A phenylalanine one residue from the end of the target's chain stands out at this site, because side chains from two binder helices gather around it. The target is an antitoxin from Bacillota, and the binder is an 89-residue minibinder.

Target sequence: MLQIKPVSELRNYNKVLDKVKKDEPVFLTKNGYGKFAIIDIEEYDEFSAALELLNKLKKAEKSKHYNFDDVKGELFN

Starting binder: PPRLLSRAEARRVKRQMRRSLRKLERVLNQIHGVLVPEGAIDASRETRSAARGVIADPNPDEDTAEHAGDLTDQIAVFIAYLRRLAREQ

The predicted pose of the binder on its target:
């Protein structure tokens, strides 16, 4: 369930935080663009492993590249 | 302390982990002529090693089951990543 609120609603932060539940994050916009997300900590923990891998793979795009055929033997040991 | 899994629970966790690992290994065998970054090679090795650890665990507990769920999600992400690289090259 998608909840979108301007950052200015944090003036009353308790009201914003009361809206955050598992499967119901709150997205905060600034100048019409999404800037932050508030998510239930237990929900974040459920997806943290997948997000961690995505970040590693994104950073890896800057490293040396290998032809996968040349290294397959190392992967299956 | 985490609760030990029952025999039925342990079999289900390990069976699902084997399915995920076989799917990853199938994809790794099918891609050819694709350039991959070193970090992706490392991630594949680490993920496969961890999955085998779950399968081999003689006394799995609730932490093992959670770890297996995490690995299943990571394998799905990694498969999608590999397929994207193959398509773009």
């Amino acid at each position: 369930m998608l909840q979108i609120k301007p950052v200015s609603e944090l003036r009353n932060y308790n009201k914003v935080l009361d809206k955050v539940k598992k499967d119901e994050p709150v997205f905060l916009t600034k100048n019409g663009y999404g800037k932050f997300a508030i998510i239930d900590i237990e929900e974040y923990d459920e997806f943290s492993a997948a997000l961690e891998l995505l970040n590693k793979l994104k950073k890896a795009e800057k490293s040396k590249h290998y032809n996968f055929d040349d290294v397959k033997g190392e992967l299956f040991n | 302390p985490p609760r030990l899994l029952s025999r039925a629970e342990a079999r289900r966790v390990k069976r699902q982990m084997r399915r995920s690992l076989r799917k990853l290994e199938r994809v790794l065998n099918q891609i050819h002529g694709v350039l991959v970054p070193e970090g992706a090679i490392d991630a594949s090795r680490e993920t496969r090693s961890a999955a085998r650890g779950v399968i081999a665990d003689p006394n799995p507990d609730e932490d093992t089951a959670e770890h297996a769920g995490d690995l299943t999600d990571q394998i799905a992400v990694f498969i999608a990543y590999l397929r994207r690289l193959a398509r773009e090259q």

That phenylalanine is target F76, met by binder helices 1 and 2. The binder's short strand pairs with the target's strand around Y66, while binder helix 3 lies along the target helix bearing A49, L53 and L57. Every structure and binding effect here is computed, and none is measured. Each mutant is built on the running best and compared with it.

Is L28A, in binder helix 1, expected to enhance or reduce affinity?

Result: It is expected to enhance it, and the edit is kept. Like the leucine, alanine rests against target F68 and F76, and it adds a backbone hydrogen bond to target K72. Nearby contacts rearrange, with binder L82 now reaching target F68. The smaller side chain may let the helix settle closer.

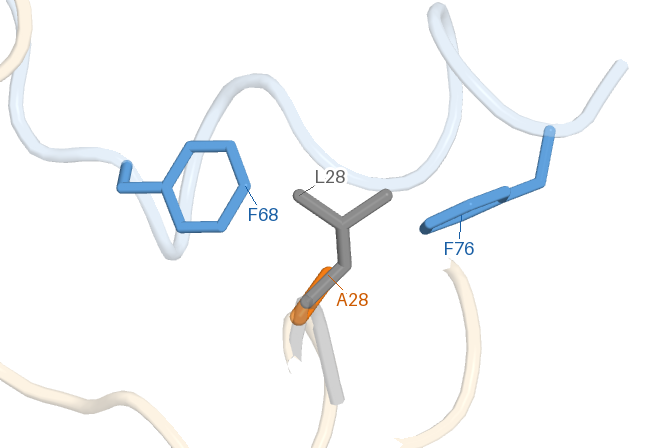
L28A beside target F68 and F76, with the old side chain gray, the new one orange and target residues blue. Throughout, dashed lines are the polar contacts of just the one model drawn; a bond that most other predictions lack is treated as absent in the text.

Do V36L in the strand and Q74E in helix 3 bring stronger binding than the running best?

Result: No, predicted binding weakens, and both are dropped. Binder L36 preserves the valine's contacts with target Y66 and F68, but binder E74 lacks the glutamine's hydrogen bond to the backbone of target A49. Glutamate cannot donate such a bond, though either edit could be responsible.

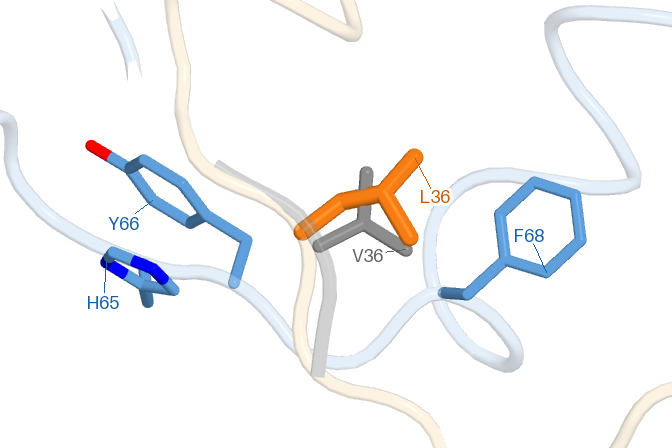
V36L with target H65, Y66 and F68.

How does P37R, at the end of the binder's strand, change binding?

Result: It severely erodes predicted binding. Proline nestles against target A60, E61 and H65, whereas the arginine mutant cannot be placed reliably. A long, flexible side chain probably suits this junction less than a compact ring.

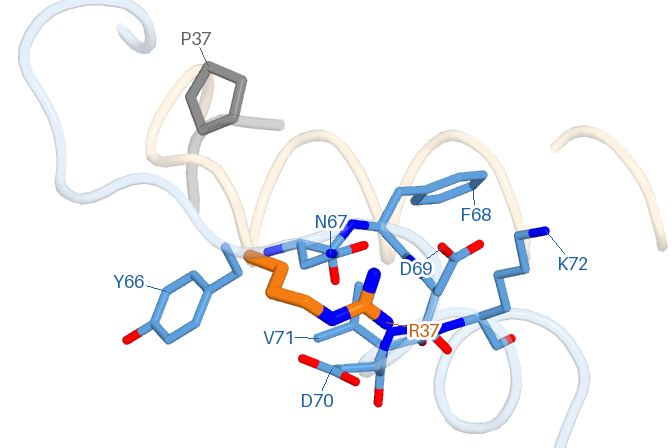
P37R overlaid on the earlier pose, with target Y66 through K72.

Should we expect D70I, in helix 3, to raise or lower affinity?

Result: It is expected to raise it, and it joins the running best. The aspartate lay against target A49, while isoleucine leans on target E46. Removing a negative charge near target D45 and E46 plausibly helps, and a glutamate's carbon stem offers some nonpolar surface.

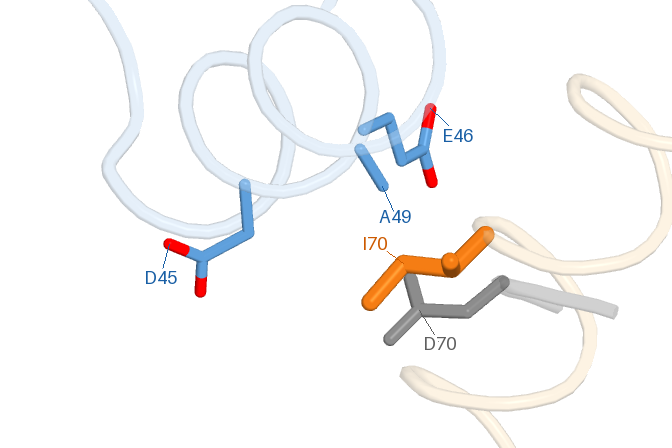
D70I with target D45, E46 and A49.

Does A43L, in helix 2, strengthen binding?

Result: No, modelled binding weakens sharply. Alanine only grazes target L53, which suggests room to grow, yet the leucine mutant has no dependable docked arrangement. The contacts do not explain why.

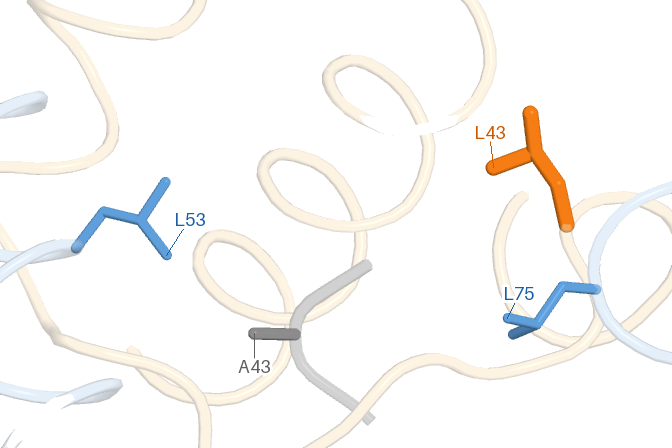
A43L overlaid on the earlier pose, with target L53 and L75.

What does Y81F, in helix 3, do to binding?

Result: It leaves predicted binding about as is, so tyrosine stays. Phenylalanine gives up the hydrogen bond to target E61 but lies against both that residue and target L57. The hydroxyl therefore seems dispensable.

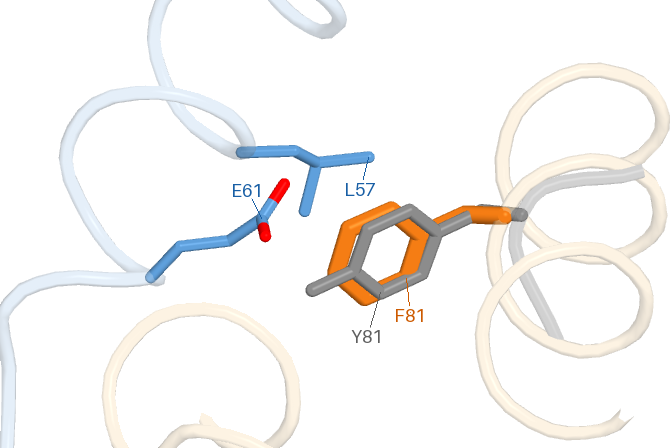
Y81F with target L57 and E61.

Is Q74I likely to enhance or reduce affinity?

Result: It is expected to reduce it greatly. In the running best this glutamine touches target L53, and with isoleucine no trustworthy complex emerges. Branching close to the backbone may fit poorly here, even beside a hydrophobic partner.

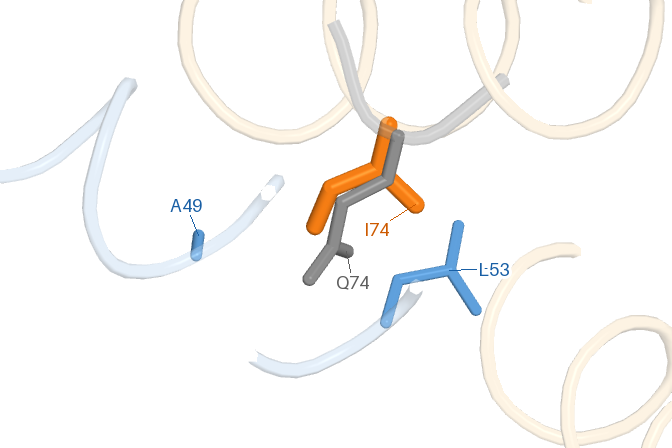
Q74I with target A49 and L53.

Does I41L, in helix 2, give tighter binding than the running best?

Result: No, computed binding roughly matches it, and isoleucine remains. Both isomers touch target Y66 and V71, but leucine trades target L75 for F68. One hydrophobic contact apparently substitutes for another.

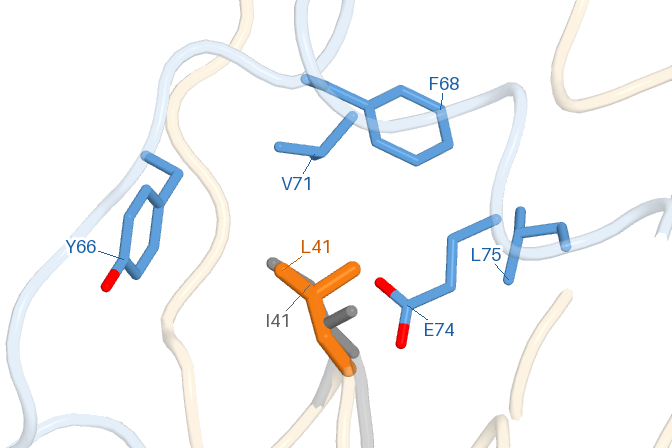
I41L with target Y66, F68, V71, E74 and L75.

How does E66S, in helix 3, affect binding?

Result: Predicted binding falls steeply. The glutamate lies against target E42 and near target D45, so removing its charge might seem attractive. Yet the serine mutant finds no convincing position on the target. The contacts leave this unexplained, although serine's weaker preference for helices could contribute.

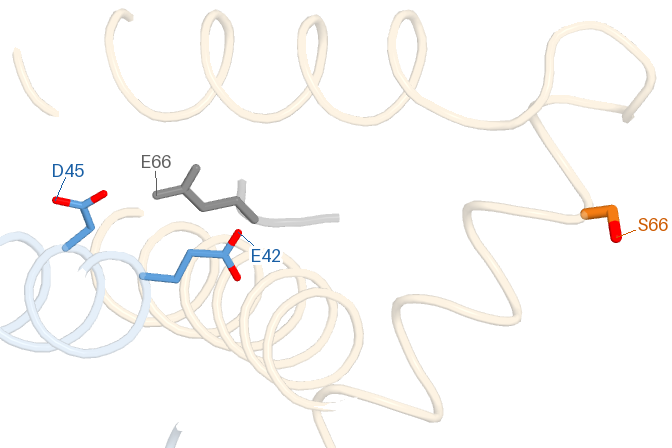
E66S overlaid on the earlier pose, with target E42 and D45.

Would you expect P37Y to enhance or reduce affinity?

Result: A large reduction is expected. The proline's fit against target A60, E61 and H65 gives way to an uncertain binding mode. As with arginine, added bulk or lost backbone rigidity may be the cause.

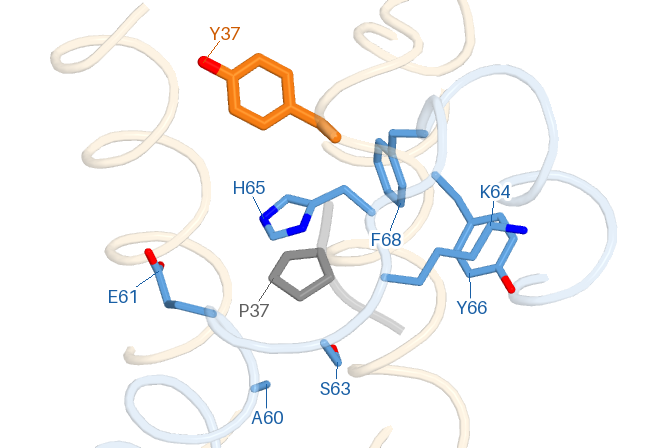
P37Y overlaid on the earlier pose, with target residues including A60, E61 and H65.

Do A43L and R48I together, both in helix 2, bring stronger binding?

Result: Yes, stronger binding is predicted, and both are carried forward. Binder L43 now reaches target L53, K56 and L57. Binder I48 loses the arginine's hydrogen bond to the backbone of target L75 but still covers target L75 and F76. Since A43L alone fares so badly, its effect depends on position 48, perhaps because isoleucine lets the helix shift to fit the leucine. R48I is not tested alone.

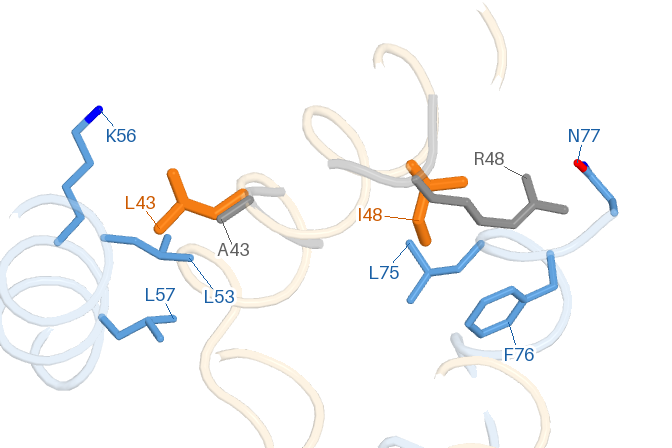
A43L and R48I with target L53, K56, L57, L75, F76 and N77.

How does D73A, in helix 3, change binding?

Result: It boosts predicted binding and is kept. Aspartate held a negative charge close to target E46, whereas alanine simply rests against that residue, so relief of repulsion is the likely reason. Elsewhere, binder R52 gains contact with target F76 and a hydrogen bond to the backbone of target N77.

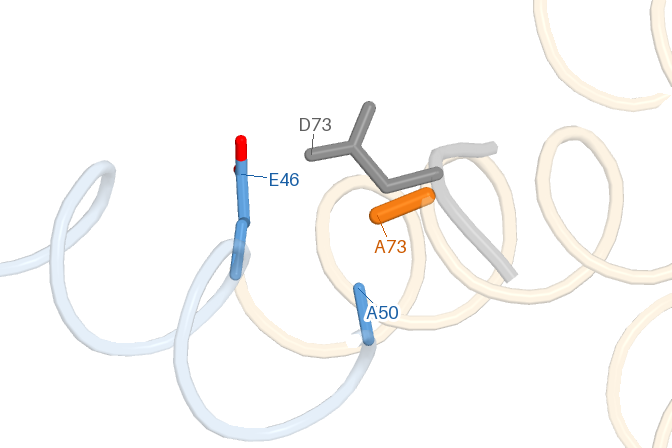
D73A with target E46 and A50.

Are N29F in helix 1 and E66D in helix 3 expected to enhance or reduce affinity?

Result: They are expected to do neither, and are set aside. Where asparagine only brushed target K72, phenylalanine meets target K72 and F76. Binder D66 remains against the like-charged target E42. The two effects may each be small, or they may cancel.

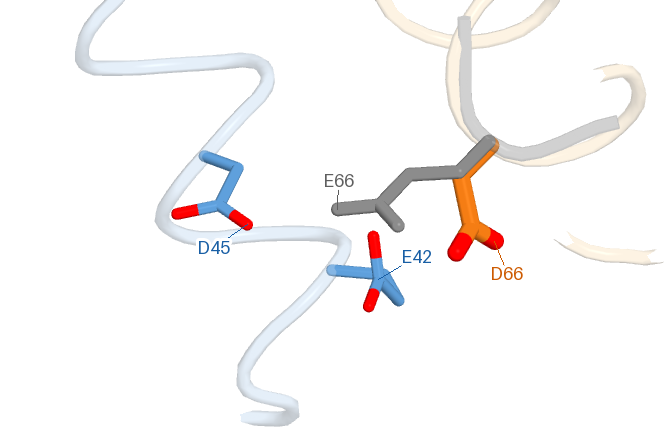
E66D with target E42 and D45.

Do P37L and I70Y together improve on the running best?

Result: No, predicted binding is far weaker. Binder L37 keeps target H65 but exchanges target A60 and E61 for L57, and binder E38 and G39 lose their backbone hydrogen bonds to target S63. Binder Y70 leaves target E46 for D45, S48 and A49, and hydrogen-bonds to target S48 and E52. The other proline replacements cast suspicion on P37L, but this pair cannot separate the edits.

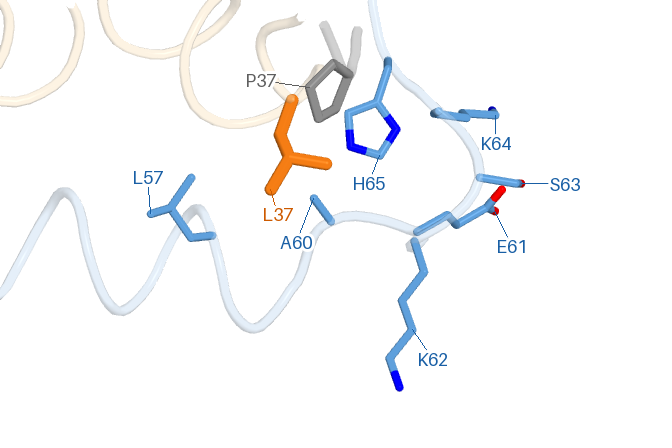
P37L with target L57 and A60 through H65.

What does A73Y do to binding?

Result: It erodes predicted binding, so alanine stays. Tyrosine retains the contact with target E46 and adds target F47. The extra contact brings no net benefit, possibly because a large ring hinders close approach of the helices.

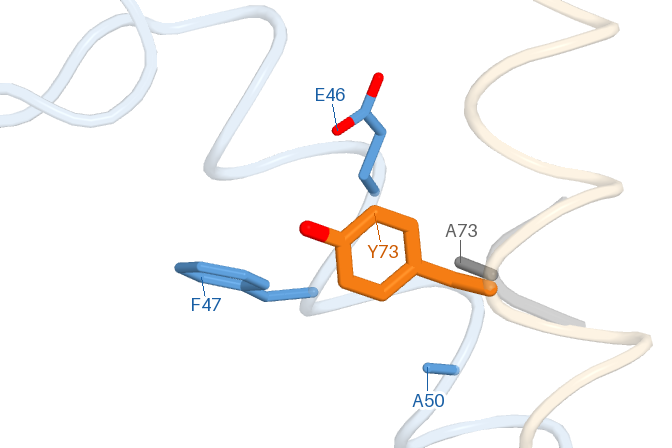
A73Y with target E46, F47 and A50.

Should N29R raise or lower affinity?

Result: Neither is expected, and the running best stands. Asparagine skims target K72, and arginine does little more at target K72 and F76, while binder R52 slips off target F76. Position 29 appears peripheral.

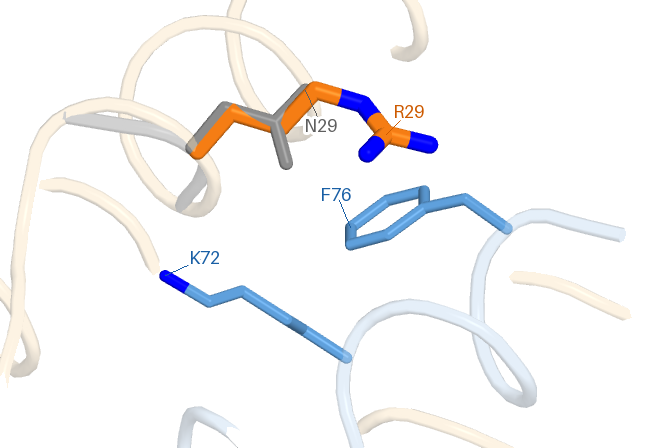
N29R with target K72 and F76.

Do V36H and I41S bring about stronger binding?

Result: No, modelled binding weakens drastically. Binder V36 pairs its backbone with target Y66 and touches target F68, while binder I41 covers target Y66 and V71. The double mutant cannot be docked with confidence. Polar side chains probably disrupt this hydrophobic cluster, though each edit's share is unknown.

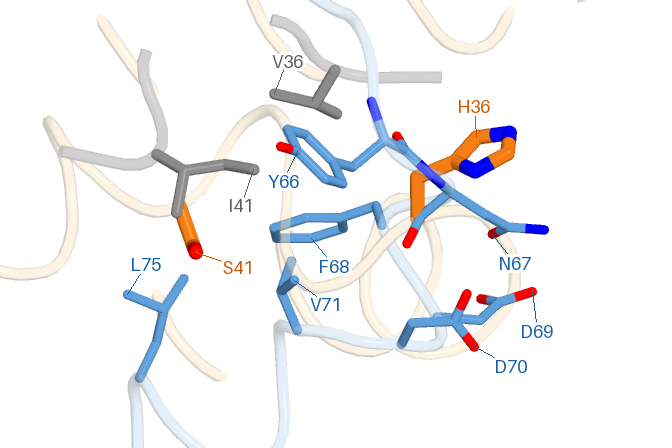
V36H and I41S overlaid on the earlier pose, with target Y66 through V71 and L75.

How does G33K, in the loop before the binder's strand, change binding?

Result: Predicted binding stays about the same, and glycine is retained. The hydrogen bond to target D69 uses the binder's backbone and survives the edit. Lysine forms no salt bridge there, and binder R52 loses contacts with target F76 and N77 at no evident cost.

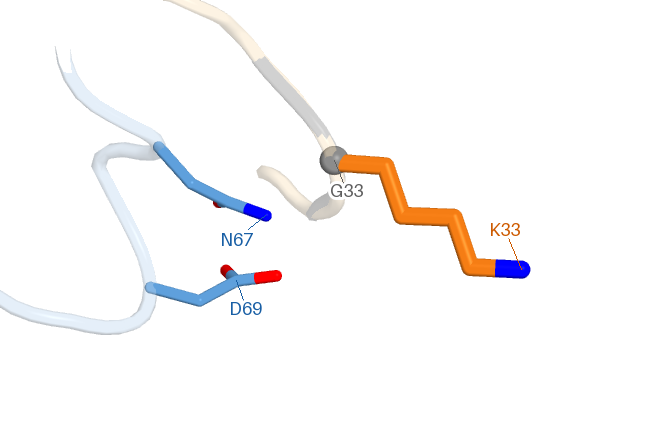
G33K with target N67 and D69.

Are T47V and R52K, both in helix 2, expected to enhance or reduce affinity?

Result: They are expected to do neither, and are not adopted. Neither threonine nor valine at position 47 engages the target consistently. Binder K52 lacks the arginine's hydrogen bonds to the backbone of target F76 and N77 and only grazes that region, suggesting those bonds add little.

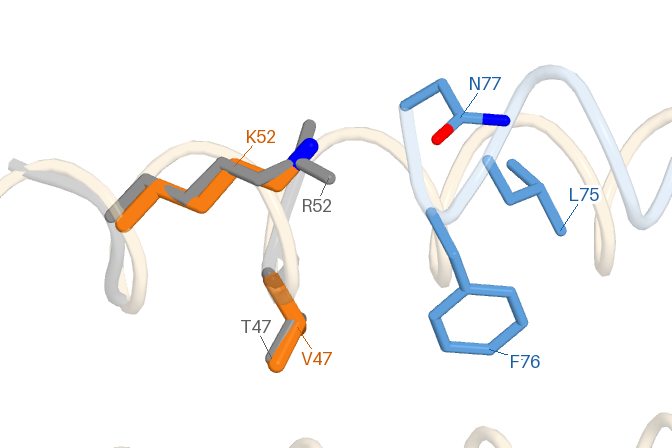
T47V and R52K with target L75, F76 and N77.

The best design overall carries L28A, A43L, R48I, D70I and D73A. It is predicted to bind far better than the start, and its interface is modelled with confidence.

Final binder: PPRLLSRAEARRVKRQMRRSLRKLERVANQIHGVLVPEGAIDLSRETISAARGVIADPNPDEDTAEHAGILTAQIAVFIAYLRRLAREQ

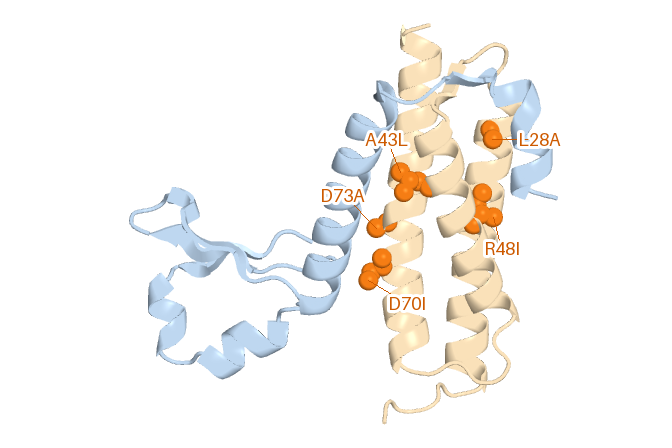
The whole final complex, with the target pale blue, the binder pale orange and side chains that differ from the start as orange spheres.

So what does this target want? The predictions favor backbone pairing between binder residues 34 to 38 and target K64 to F68, with proline at binder position 37 and aliphatic side chains at 36 and 41. Around target F68, L75 and F76, they favor a small alanine at binder position 28 and isoleucine at 48, the latter together with leucine at 43 facing target L53 and L57. Opposite target E46 they favor uncharged binder residues, isoleucine at 70 and alanine at 73. Binder V77, F78 and an aromatic ring at 81 continue the hydrophobic surface, although the first two are never varied.

The predictions disfavor replacing binder P37, making 36 and 41 polar together, adding leucine at 43 while arginine remains at 48, and placing serine at 66 or tyrosine at 73. They also favor keeping glutamine at 74. Binder positions 29, 33, 47 and 52 tolerate the edits tried, with no predicted gain.